# Tuning an antibody Fv against a bacterial muconolactone isomerase domain-containing protein

Target sequence: MPKTNGILTILSRKPSVNAEQIMKVMPAEIRATVKLYLEGKIQQWFMQADGGGVIFILNCKEVEEARGIIEGLPFSTESLVDEQYIPIGPLLPLGILLDDKKPE

Starting Fv: VH: EVKLLESGGGLVQPGGSLKLSCAASGFPFGMDWMNWVRQAPGKGLEWIGEIDPASSTINYTPSLKDKFIISRDNAKNTLYLQMIKVRSEDTALYYCVRLYYFLIILVSWGQGTLVTVSA VL: QAVVTQESALTTSPGETVTLTCRSSTGAITNSRRANWVQEKPDHLFTGLIGGRGDRVPGVPARFSGSLIGDKAALTITGAQTEDEAIYFCALRYNELLVFGGGTKLTVL

Here is the predicted structure of the unmutated complex.
């Protein structure tokens, strides 16, 4: 089984949500996500370059834990986003490149 | 009510300097990218440049890069444009423009301040 | 360097649907999310209309919409009103550079 050491979380604005709805909630969303970052729950975060949402790498090992964190955020409680959760981990097969005994 | 009010325009001689201001109110100024745009008489719009909320990224139209300095003071909710060694072609209305970065929208425009460069 | 081209003028009538276009010299606009639309009314009153994702700025009437048509960005006014007589600029983003088109004068007769 691949090792999970983070949850990639993709938040995408629902198609029915307009700019006014996003702008109204954004200050609370920013405050909540900064708080999560300072609590060590967010490893990395990115804005989707097209403005359609945000991407987090969460410091948790289970999708259920990640869901609990994200569903507490204002964008989620206001039903403004769809969430996708992808367990991620190191590319352990790359370790073969560090093995002196298997030069093939 | 969102307001952007430019000031500091006026008559300036070629080779002179001028610093424009844009006073912002009605929104959390420190969260938004701000832009300067100008319109010369009888001409279209020309983007001058942008500055991020933290002043960590400042981008300019390449041909204007050495002519203008964009800065901001978030404690005063104010955007600035320093004009350097002005020329007659810099005569224009100068607009302060708010970009709501997270949605990539030029949401708010000021009324402009007129700069006239004349000998 | 990138050039953004718009129709110089268009004429329509109240109640008609009219479409303004915006073309990039660098190739097809594959994503209307990068085309902002701005309205200029007399005297030099600028109002944002459409954001890069096709979103209307809060308060903009629903008759305004942004899209892609072929290789161009488009602003469509469905059921034009006499107060829509204005100059319309598009702006395209090229990485760290924003470029305005020349503007389209829309006349509503």
């Amino acid at each position: 089984m691949p090792k999970t050491n983070g949850i990639l979380t993709i938040l995408s604005r629902k198609p029915s949500v307009n700019a006014e709805q996003i702008m109204k909630v954004m200050p609370a969303e920013i405050r909540a996500t900064v708080k999560l970052y300072l609590e060590g729950k967010i490893q990395q975060w990115f804005m989707q370059a097209d403005g359609g949402g945000v991407i987090f790498i969460l410091n948790c090992k289970e999708v259920e834990e990640a869901r609990g964190i994200i569903e507490g955020l204002p964008f989620s409680t206001e039903s403004l986003v769809d969430e996708q959760y992808i367990p991620i981990g190191p590319l352990l097969p790359l370790g073969i490149l560090l093995d002196d005994k298997k030069p093939e | 009510e969102v307001k952007l009010l430019e000031s500091g325009g006026g008559l300036v001689q070629p080779g002179g300097s001028l610093k424009l201001s844009c006073a912002a109110s009605g929104f959390p100024f420190g969260m938004d990218w701000m832009n300067w745009v100008r319109q010369a008489p009888g001409k279209g719009l020309e983007w001058i440049g942008e500055i991020d909320p933290a002043s960590s990224t400042i981008n300019y139209t390449p041909s204007l890069k050495d002519k203008f300095i964009i800065s901001r003071d978030n404690a005063k909710n104010t955007l600035y444009l320093q004009m350097i060694k002005v020329r007659s072609e810099d005569t224009a209305l100068y607009y302060c423009v708010r970009l709501y970065y997270f949605l990539i929208i030029l949401v708010s425009w000021g009324q402009g301040t007129l700069v006239t460069v004349s000998a | 360097q990138a050039v953004v081209t718009q129709e110089s003028a268009l004429t329509t009538s109240p109640g008609e649907t009219v479409t303004l276009t915006c073309r990039s010299s660098t190739g097809a606009i594959t994503n209307s999310r990068r085309a902002n639309w701005v309205q200029e009314k007399p005297d030099h009153l600028f109002t944002g209309l459409i954001g890069g994702r096709g979103d209307r700025v809060p308060g903009v009437p629903a008759r305004f919409s942004g899209s892609l048509i072929g290789d161009k960005a488009a602003l469509t006014i469905t059921g034009a009103q006499t107060e829509d007589e204005a100059i319309y600029f598009c702006a395209l983003r090229y990485n760290e550079l924003l470029v305005f088109g020349g503007g389209t004068k829309l006349t509503v007769l």

The site has two halves. One is mostly hydrophobic, formed by helical residues Ala19, Ile22, Met23, Met26 and Ile30, with Met47 on a strand. The other is polar, comprising strand residue Arg13 and the loop from Ala49 to Gly52, which carries Asp50. CDR-H3 covers most of the first half, while VL supplies charged partners for the second.

Antibody residues are marked VH or VL, unmarked residues belong to the target, and numbering is sequential along each chain. The structures and binding effects described here may be plausible, but all are computed and none is measured.

## Variant 1

VH M31W + VH L103D + VL R53N ranks far worse than the starting sequence. In the parent, VH Met31 touches Ile30, VH Leu103 sits against Ala19, Ile22 and Met23, and VL Arg53 holds Asp50 through a salt bridge and a backbone hydrogen bond. The variant has no reliable pose, but putting a carboxylate in a hydrophobic patch and removing a salt bridge are both plausible costs.

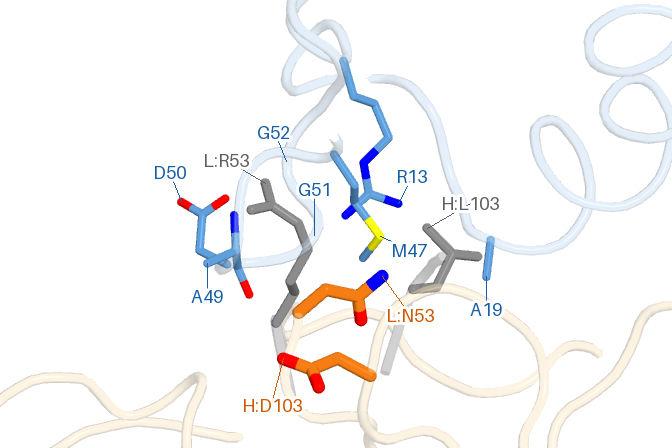
VH L103D + VL R53N is overlaid on the parent pose near Arg13, Ala19 and Asp50, with old side chains gray, new ones orange and target residues blue. These views use one predicted model apiece and draw its polar contacts as dashes; the text goes by what most predictions agree on, which may be fewer bonds.

## Variant 2

VH Y100Q + VL R56E + VL P58F is predicted to destabilize the complex severely. Met23 normally meets both VH Tyr100 and VL Pro58, which also touches Glu20, while VL Arg56 only grazes Ala19. The new side chains cannot be placed with confidence. Losing one ring and enlarging another may spoil the fit around Met23.

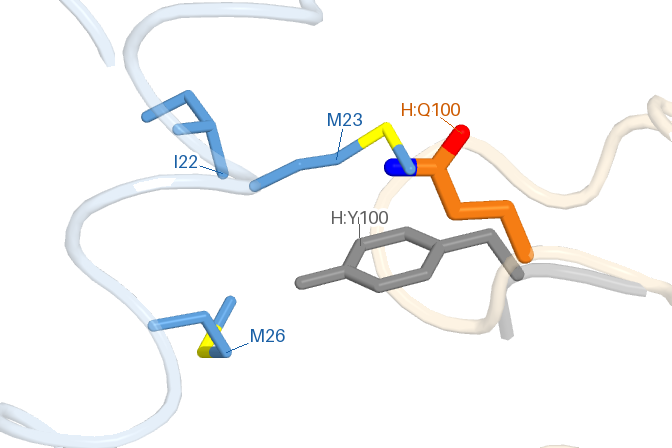
VH Y100Q is overlaid on the parent pose beside Ile22, Met23 and Met26.

## Variant 3

With VH Y100N + VH Y101E + VH F102Y, the modelled interaction gets much weaker. These consecutive CDR-H3 aromatics cover the hydrophobic half in the parent: VH Tyr100 on Met23, VH Tyr101 on Met47, and VH Phe102 on Met26 and Ile30. No dependable pose emerges, though all three mutations add polarity where the target seems to offer little in return.

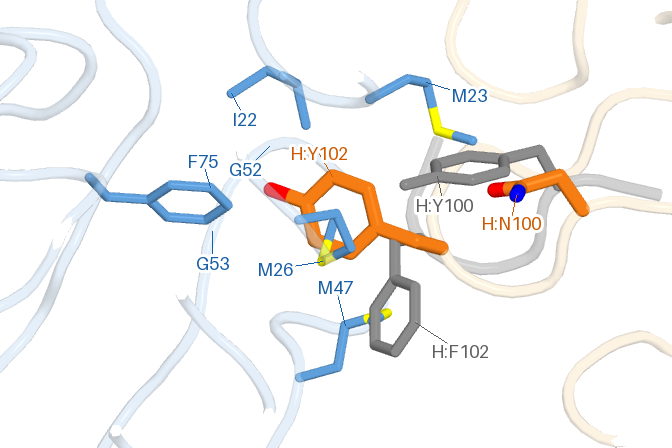
VH Y100N + VH F102Y is shown with target residues including Met23, Met26 and Met47.

## Variant 4

VH Y101P + VH V107M + VL L98W is predicted to stabilize the complex and becomes the parent sequence. VH Met107 rests against Met23, which the shorter valine hardly reaches. VH Pro101 gives up most of the Met47 contact, VL Trp98 in CDR-L3 has no persistent target partner, and VH Met31 loses Ile30. Better coverage of Met23 or a stiffer CDR-H3 could outweigh those losses, but the contributions cannot be separated.

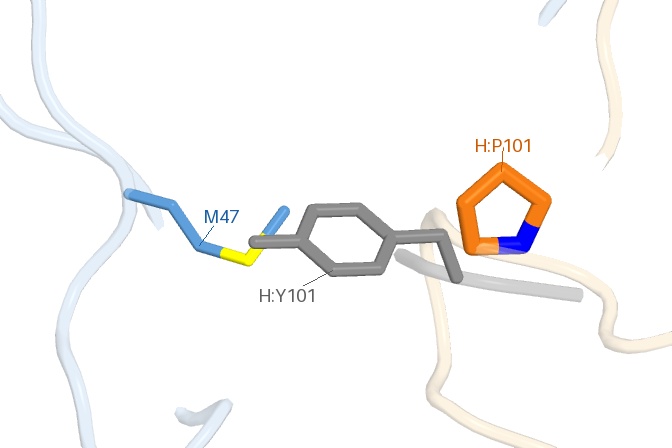
VH Y101P is shown beside Met47.

## Variant 5

VH F102Y + VH I105V + VL P58L ranks far below the new parent sequence. There, VH Phe102 lies on Met26 and Ile30, VH Ile105 brushes Ala19 and Met23, and VL Pro58 meets Glu20 and Met23. The variant's geometry is uncertain. A hydroxyl may be awkward to bury on this surface, and replacing proline may loosen CDR-L2.

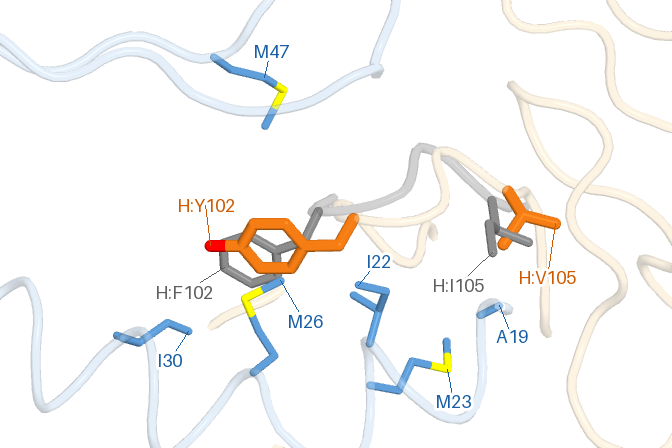
VH F102Y + VH I105V is overlaid on the parent pose near Ala19, Met23, Met26 and Ile30.

## Variant 6

VH L103I + VL N31Y + VL D55N is predicted to be highly damaging. The parent has VH Leu103 against Ala19 and Ile22, VL Asn31 against Asp50, and VL Asp55 in a salt bridge with Arg13. Without a trustworthy pose, the lost negative charge is only a suspect, as are the branching of isoleucine and the bulk of tyrosine.

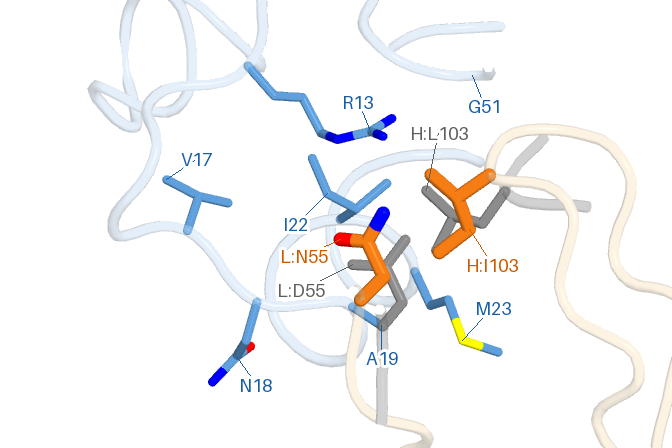
VH L103I + VL D55N appears with Arg13, Ala19 and Ile22.

## Variant 7

The modelled interaction weakens sharply with VH F102D + VL R34Y + VL D55I. The mutations remove the ring on Met26 and Ile30, the CDR-L1 arginine that hydrogen-bonds to the Ala49 backbone, and the carboxylate paired with Arg13. Disturbing both halves of the site probably explains why the variant finds no well-defined position.

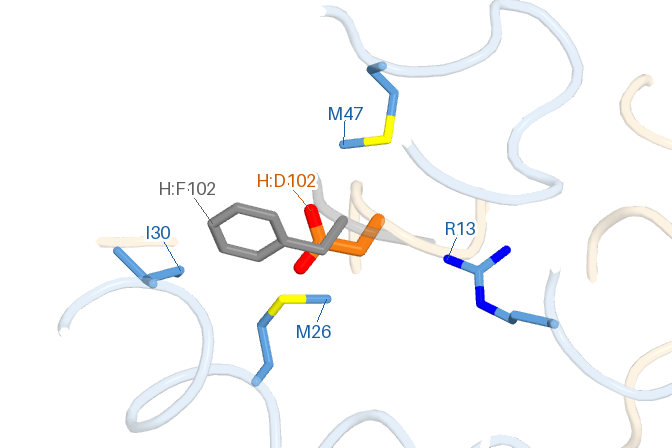
VH F102D is drawn with Arg13, Met26, Ile30 and Met47.

## Variant 8

VH Y100L + VH L103M + VL R34Y ranks far worse. The parent residues contact Met23, the Ala19 and Ile22 pair, and the Ala49 backbone, respectively, while the new contacts are unresolved. Both VH replacements are hydrophobic, so shape may matter as well as greasiness, although VL R34Y could also account for the drop.

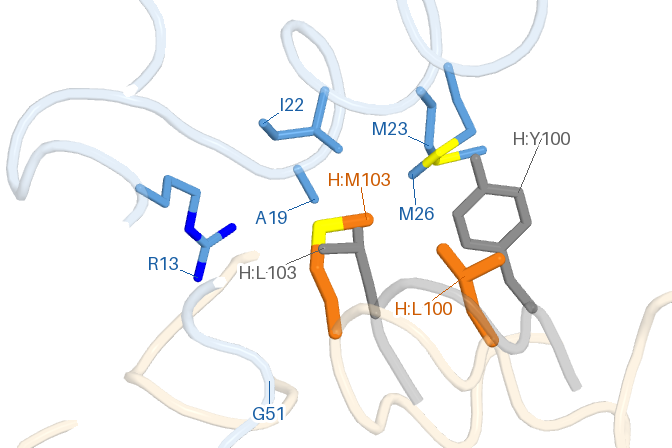
VH Y100L + VH L103M is shown with Ala19, Ile22, Met23 and Met26.

## Variant 9

VH Y100L + VL S32L + VL R53M is predicted to destabilize the complex greatly. VH Tyr100 is again taken from Met23, and leucine replaces a serine that skims Ala49 and Asp50. Methionine at VL 53 removes a positive charge close to Arg13, but cannot form the salt bridge to Asp50. That may be a poor trade, though there is no reliable pose to check.

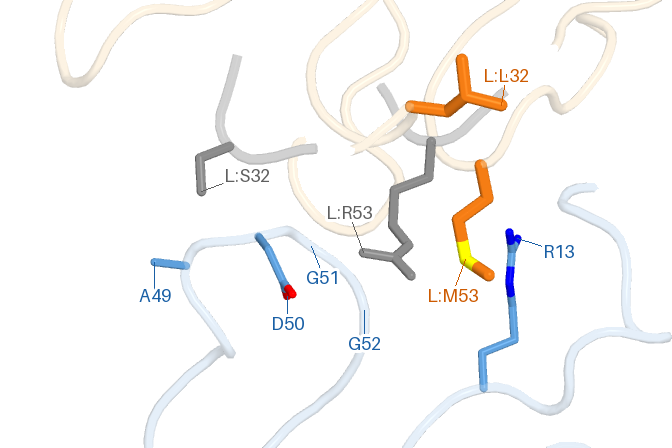
VL S32L + VL R53M appears with Arg13 and the loop from Ala49 to Gly52.

## Variant 10

For VH Y100G + VL S32T + VL R34H, the predicted damage is large. Glycine leaves no side chain to cover Met23 and may make CDR-H3 floppier. Histidine may fall short of the Ala49 backbone that VL Arg34 reaches, while threonine adds a methyl beside the same loop. These are inferences from the parent, since the variant's placement is unclear.

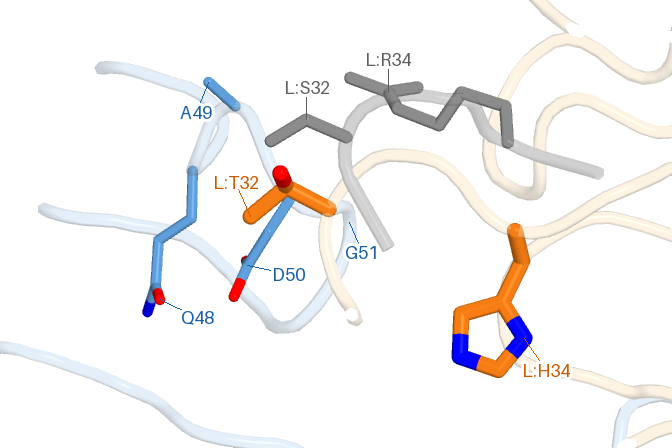
VL S32T + VL R34H is overlaid on the parent pose near Gln48, Ala49, Asp50 and Gly51.

## Variant 11

VH Y100A + VH M107L + VL R34K makes the modelled interaction far weaker. Two partners of Met23 change at once, along with the hydrogen-bond donor to Ala49, and no convincing pose results. Cutting tyrosine back to alanine is the most drastic mutation and a likely contributor, but it is not isolated.

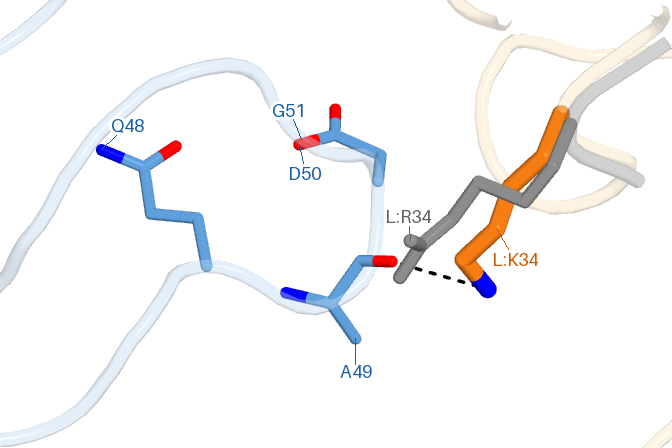
VL R34K is drawn with Gln48, Ala49, Asp50 and Gly51.

## Variant 12

VH P28D + VH W33S + VL R56K is predicted to be advantageous, and all three mutations pass into the parent sequence. Neither CDR-H1 position has a lasting target contact before or after, and VL Lys56 grazes Ala19 just as the arginine does. The contacts do not explain this gain.

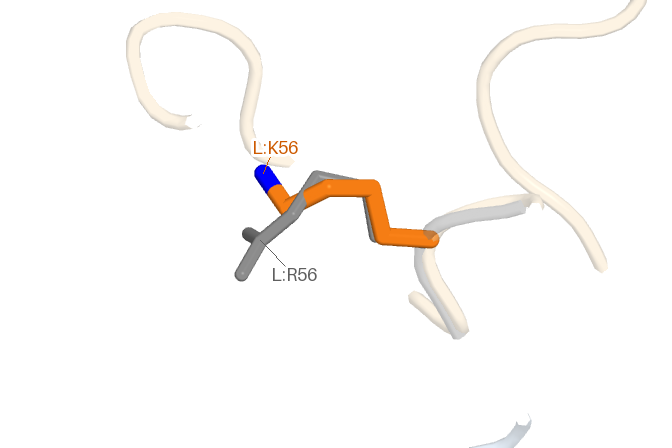
VL R56K is shown with no target residue near enough to draw.

## Variant 13

VH M107Q + VL R34S + VL G54N ranks far worse than the updated parent sequence. In that parent, VH Met107 lies on Met23, VL Arg34 now leans against Asp50, and VL Gly54 has no regular target partner. The variant cannot be positioned reliably. Glutamine may be too polar for Met23, and serine too small to reach the loop.

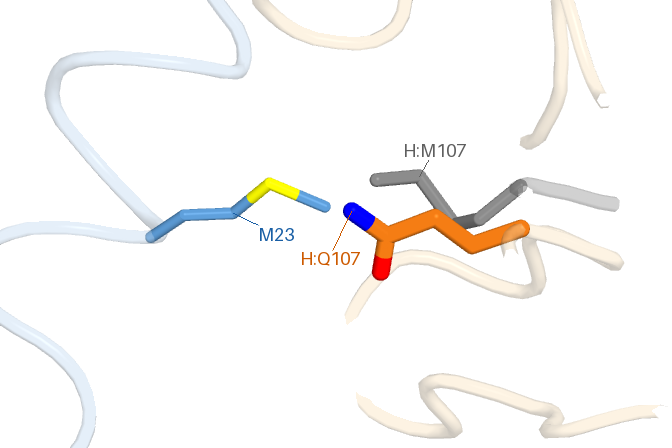
VH M107Q is shown with Met23.

## Variant 14

With VH G30L + VH M107L + VL R34F, the modelled interaction gets stronger, and this becomes the parent sequence. VH Leu107 keeps the Met23 contact, VL Phe34 covers Gly51 as well as Asp50, and VH Leu30 makes no sustained contact. A flat ring may suit the exposed backbone at glycine, though no single mutation can take the credit.

VH M107L also occurs in variant 11, so it is unlikely to explain that loss alone. Likewise, VL 34 evidently need not be arginine in this background.

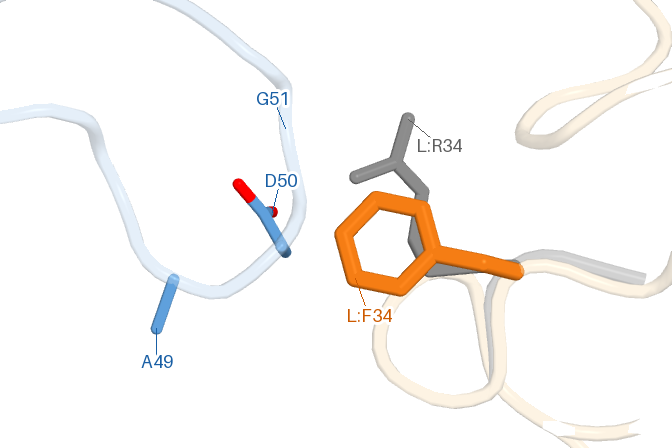
VL R34F is shown beside Ala49, Asp50 and Gly51.

## Variant 15

VH M31V + VH P101L + VL S32I ranks worse. VH Met31 is back on Ile30 in the parent, and valine keeps that contact. VH Leu101 engages Met47 more fully than proline, while VL Ile32 loses the serine's light touch on Ala49 and Asp50. The contacts give no clear cause, although proline may help shape CDR-H3.

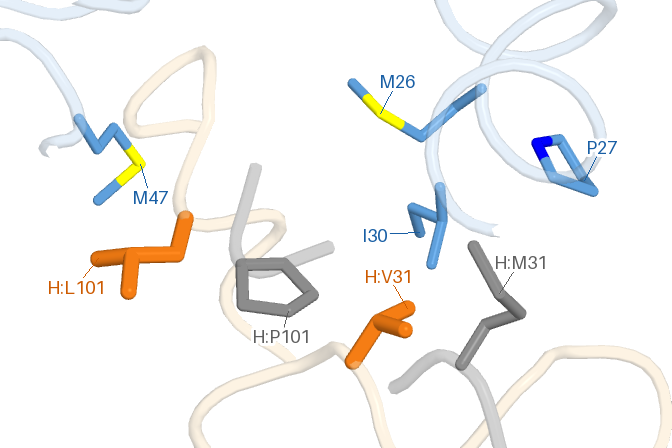
VH M31V + VH P101L appears with Met26, Pro27, Ile30 and Met47.

## Variant 16

VH P101I + VH F102I + VH L103Y is predicted to be strongly destabilizing. It replaces the proline near Met47, removes the ring from Met26 and Ile30, and puts a larger side chain where leucine fits against Ala19 and Ile22. The pose is indeterminate, but a mismatch in shape is a reasonable guess.

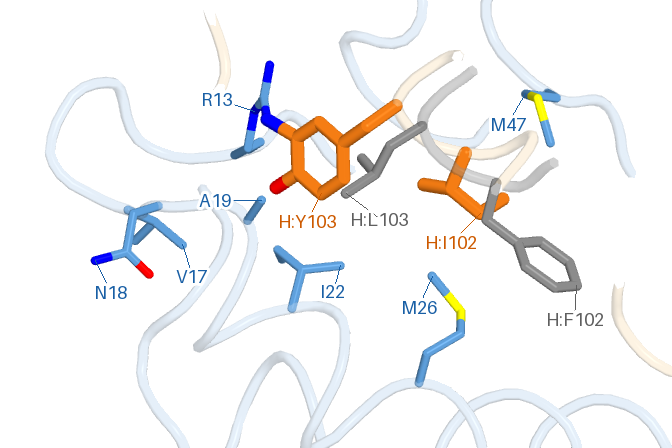
VH F102I + VH L103Y is drawn with Ala19, Ile22, Met26 and Met47.

## The best design and what the target favors

Variant 14 is the best design overall and ranks far better than the start, with a confidently predicted interface. It carries VH P28D + G30L + W33S + Y101P + V107L and VL R34F + R56K + L98W.

Final Fv: VH: EVKLLESGGGLVQPGGSLKLSCAASGFDFLMDSMNWVRQAPGKGLEWIGEIDPASSTINYTPSLKDKFIISRDNAKNTLYLQMIKVRSEDTALYYCVRLYPFLIILLSWGQGTLVTVSA VL: QAVVTQESALTTSPGETVTLTCRSSTGAITNSRFANWVQEKPDHLFTGLIGGRGDKVPGVPARFSGSLIGDKAALTITGAQTEDEAIYFCALRYNELWVFGGGTKLTVL

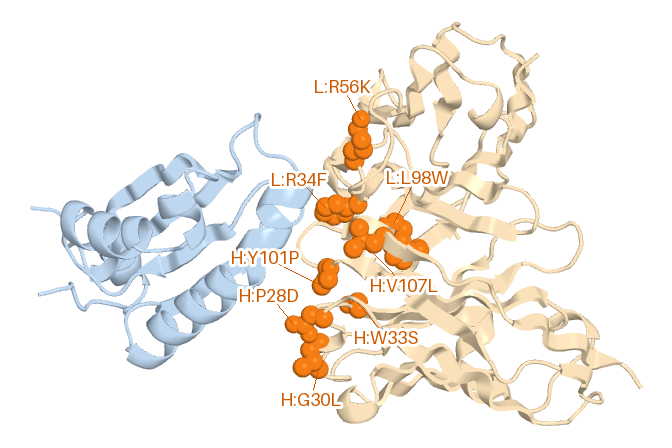
The whole final complex has the target in pale blue, the Fv in pale orange and side chains that differ from the start as orange spheres.

On the helical half, the predictions favor a closely fitted hydrophobic surface. That means phenylalanine at VH 102 for Met26 and Ile30, leucine at VH 103 for Ala19 and Ile22, and VH Tyr100 and VL Pro58 around Met23. Leucine or methionine at VH 107 adds to the cover on Met23, and VH Met31 to that on Ile30.

On the polar half, they favor keeping two charge pairs, VL Arg53 with Asp50 and VL Asp55 with Arg13, alongside phenylalanine at VL 34 against Asp50 and Gly51.

They argue against adding polarity over the hydrophobic patch, neutralizing either salt bridge, or reshaping VH 100, 102 and 103, and fuller contact with Met47 appears unnecessary. Because every variant changes three residues, these preferences are inferred from combinations, and some of the predicted gain may come from positions that hardly meet the target.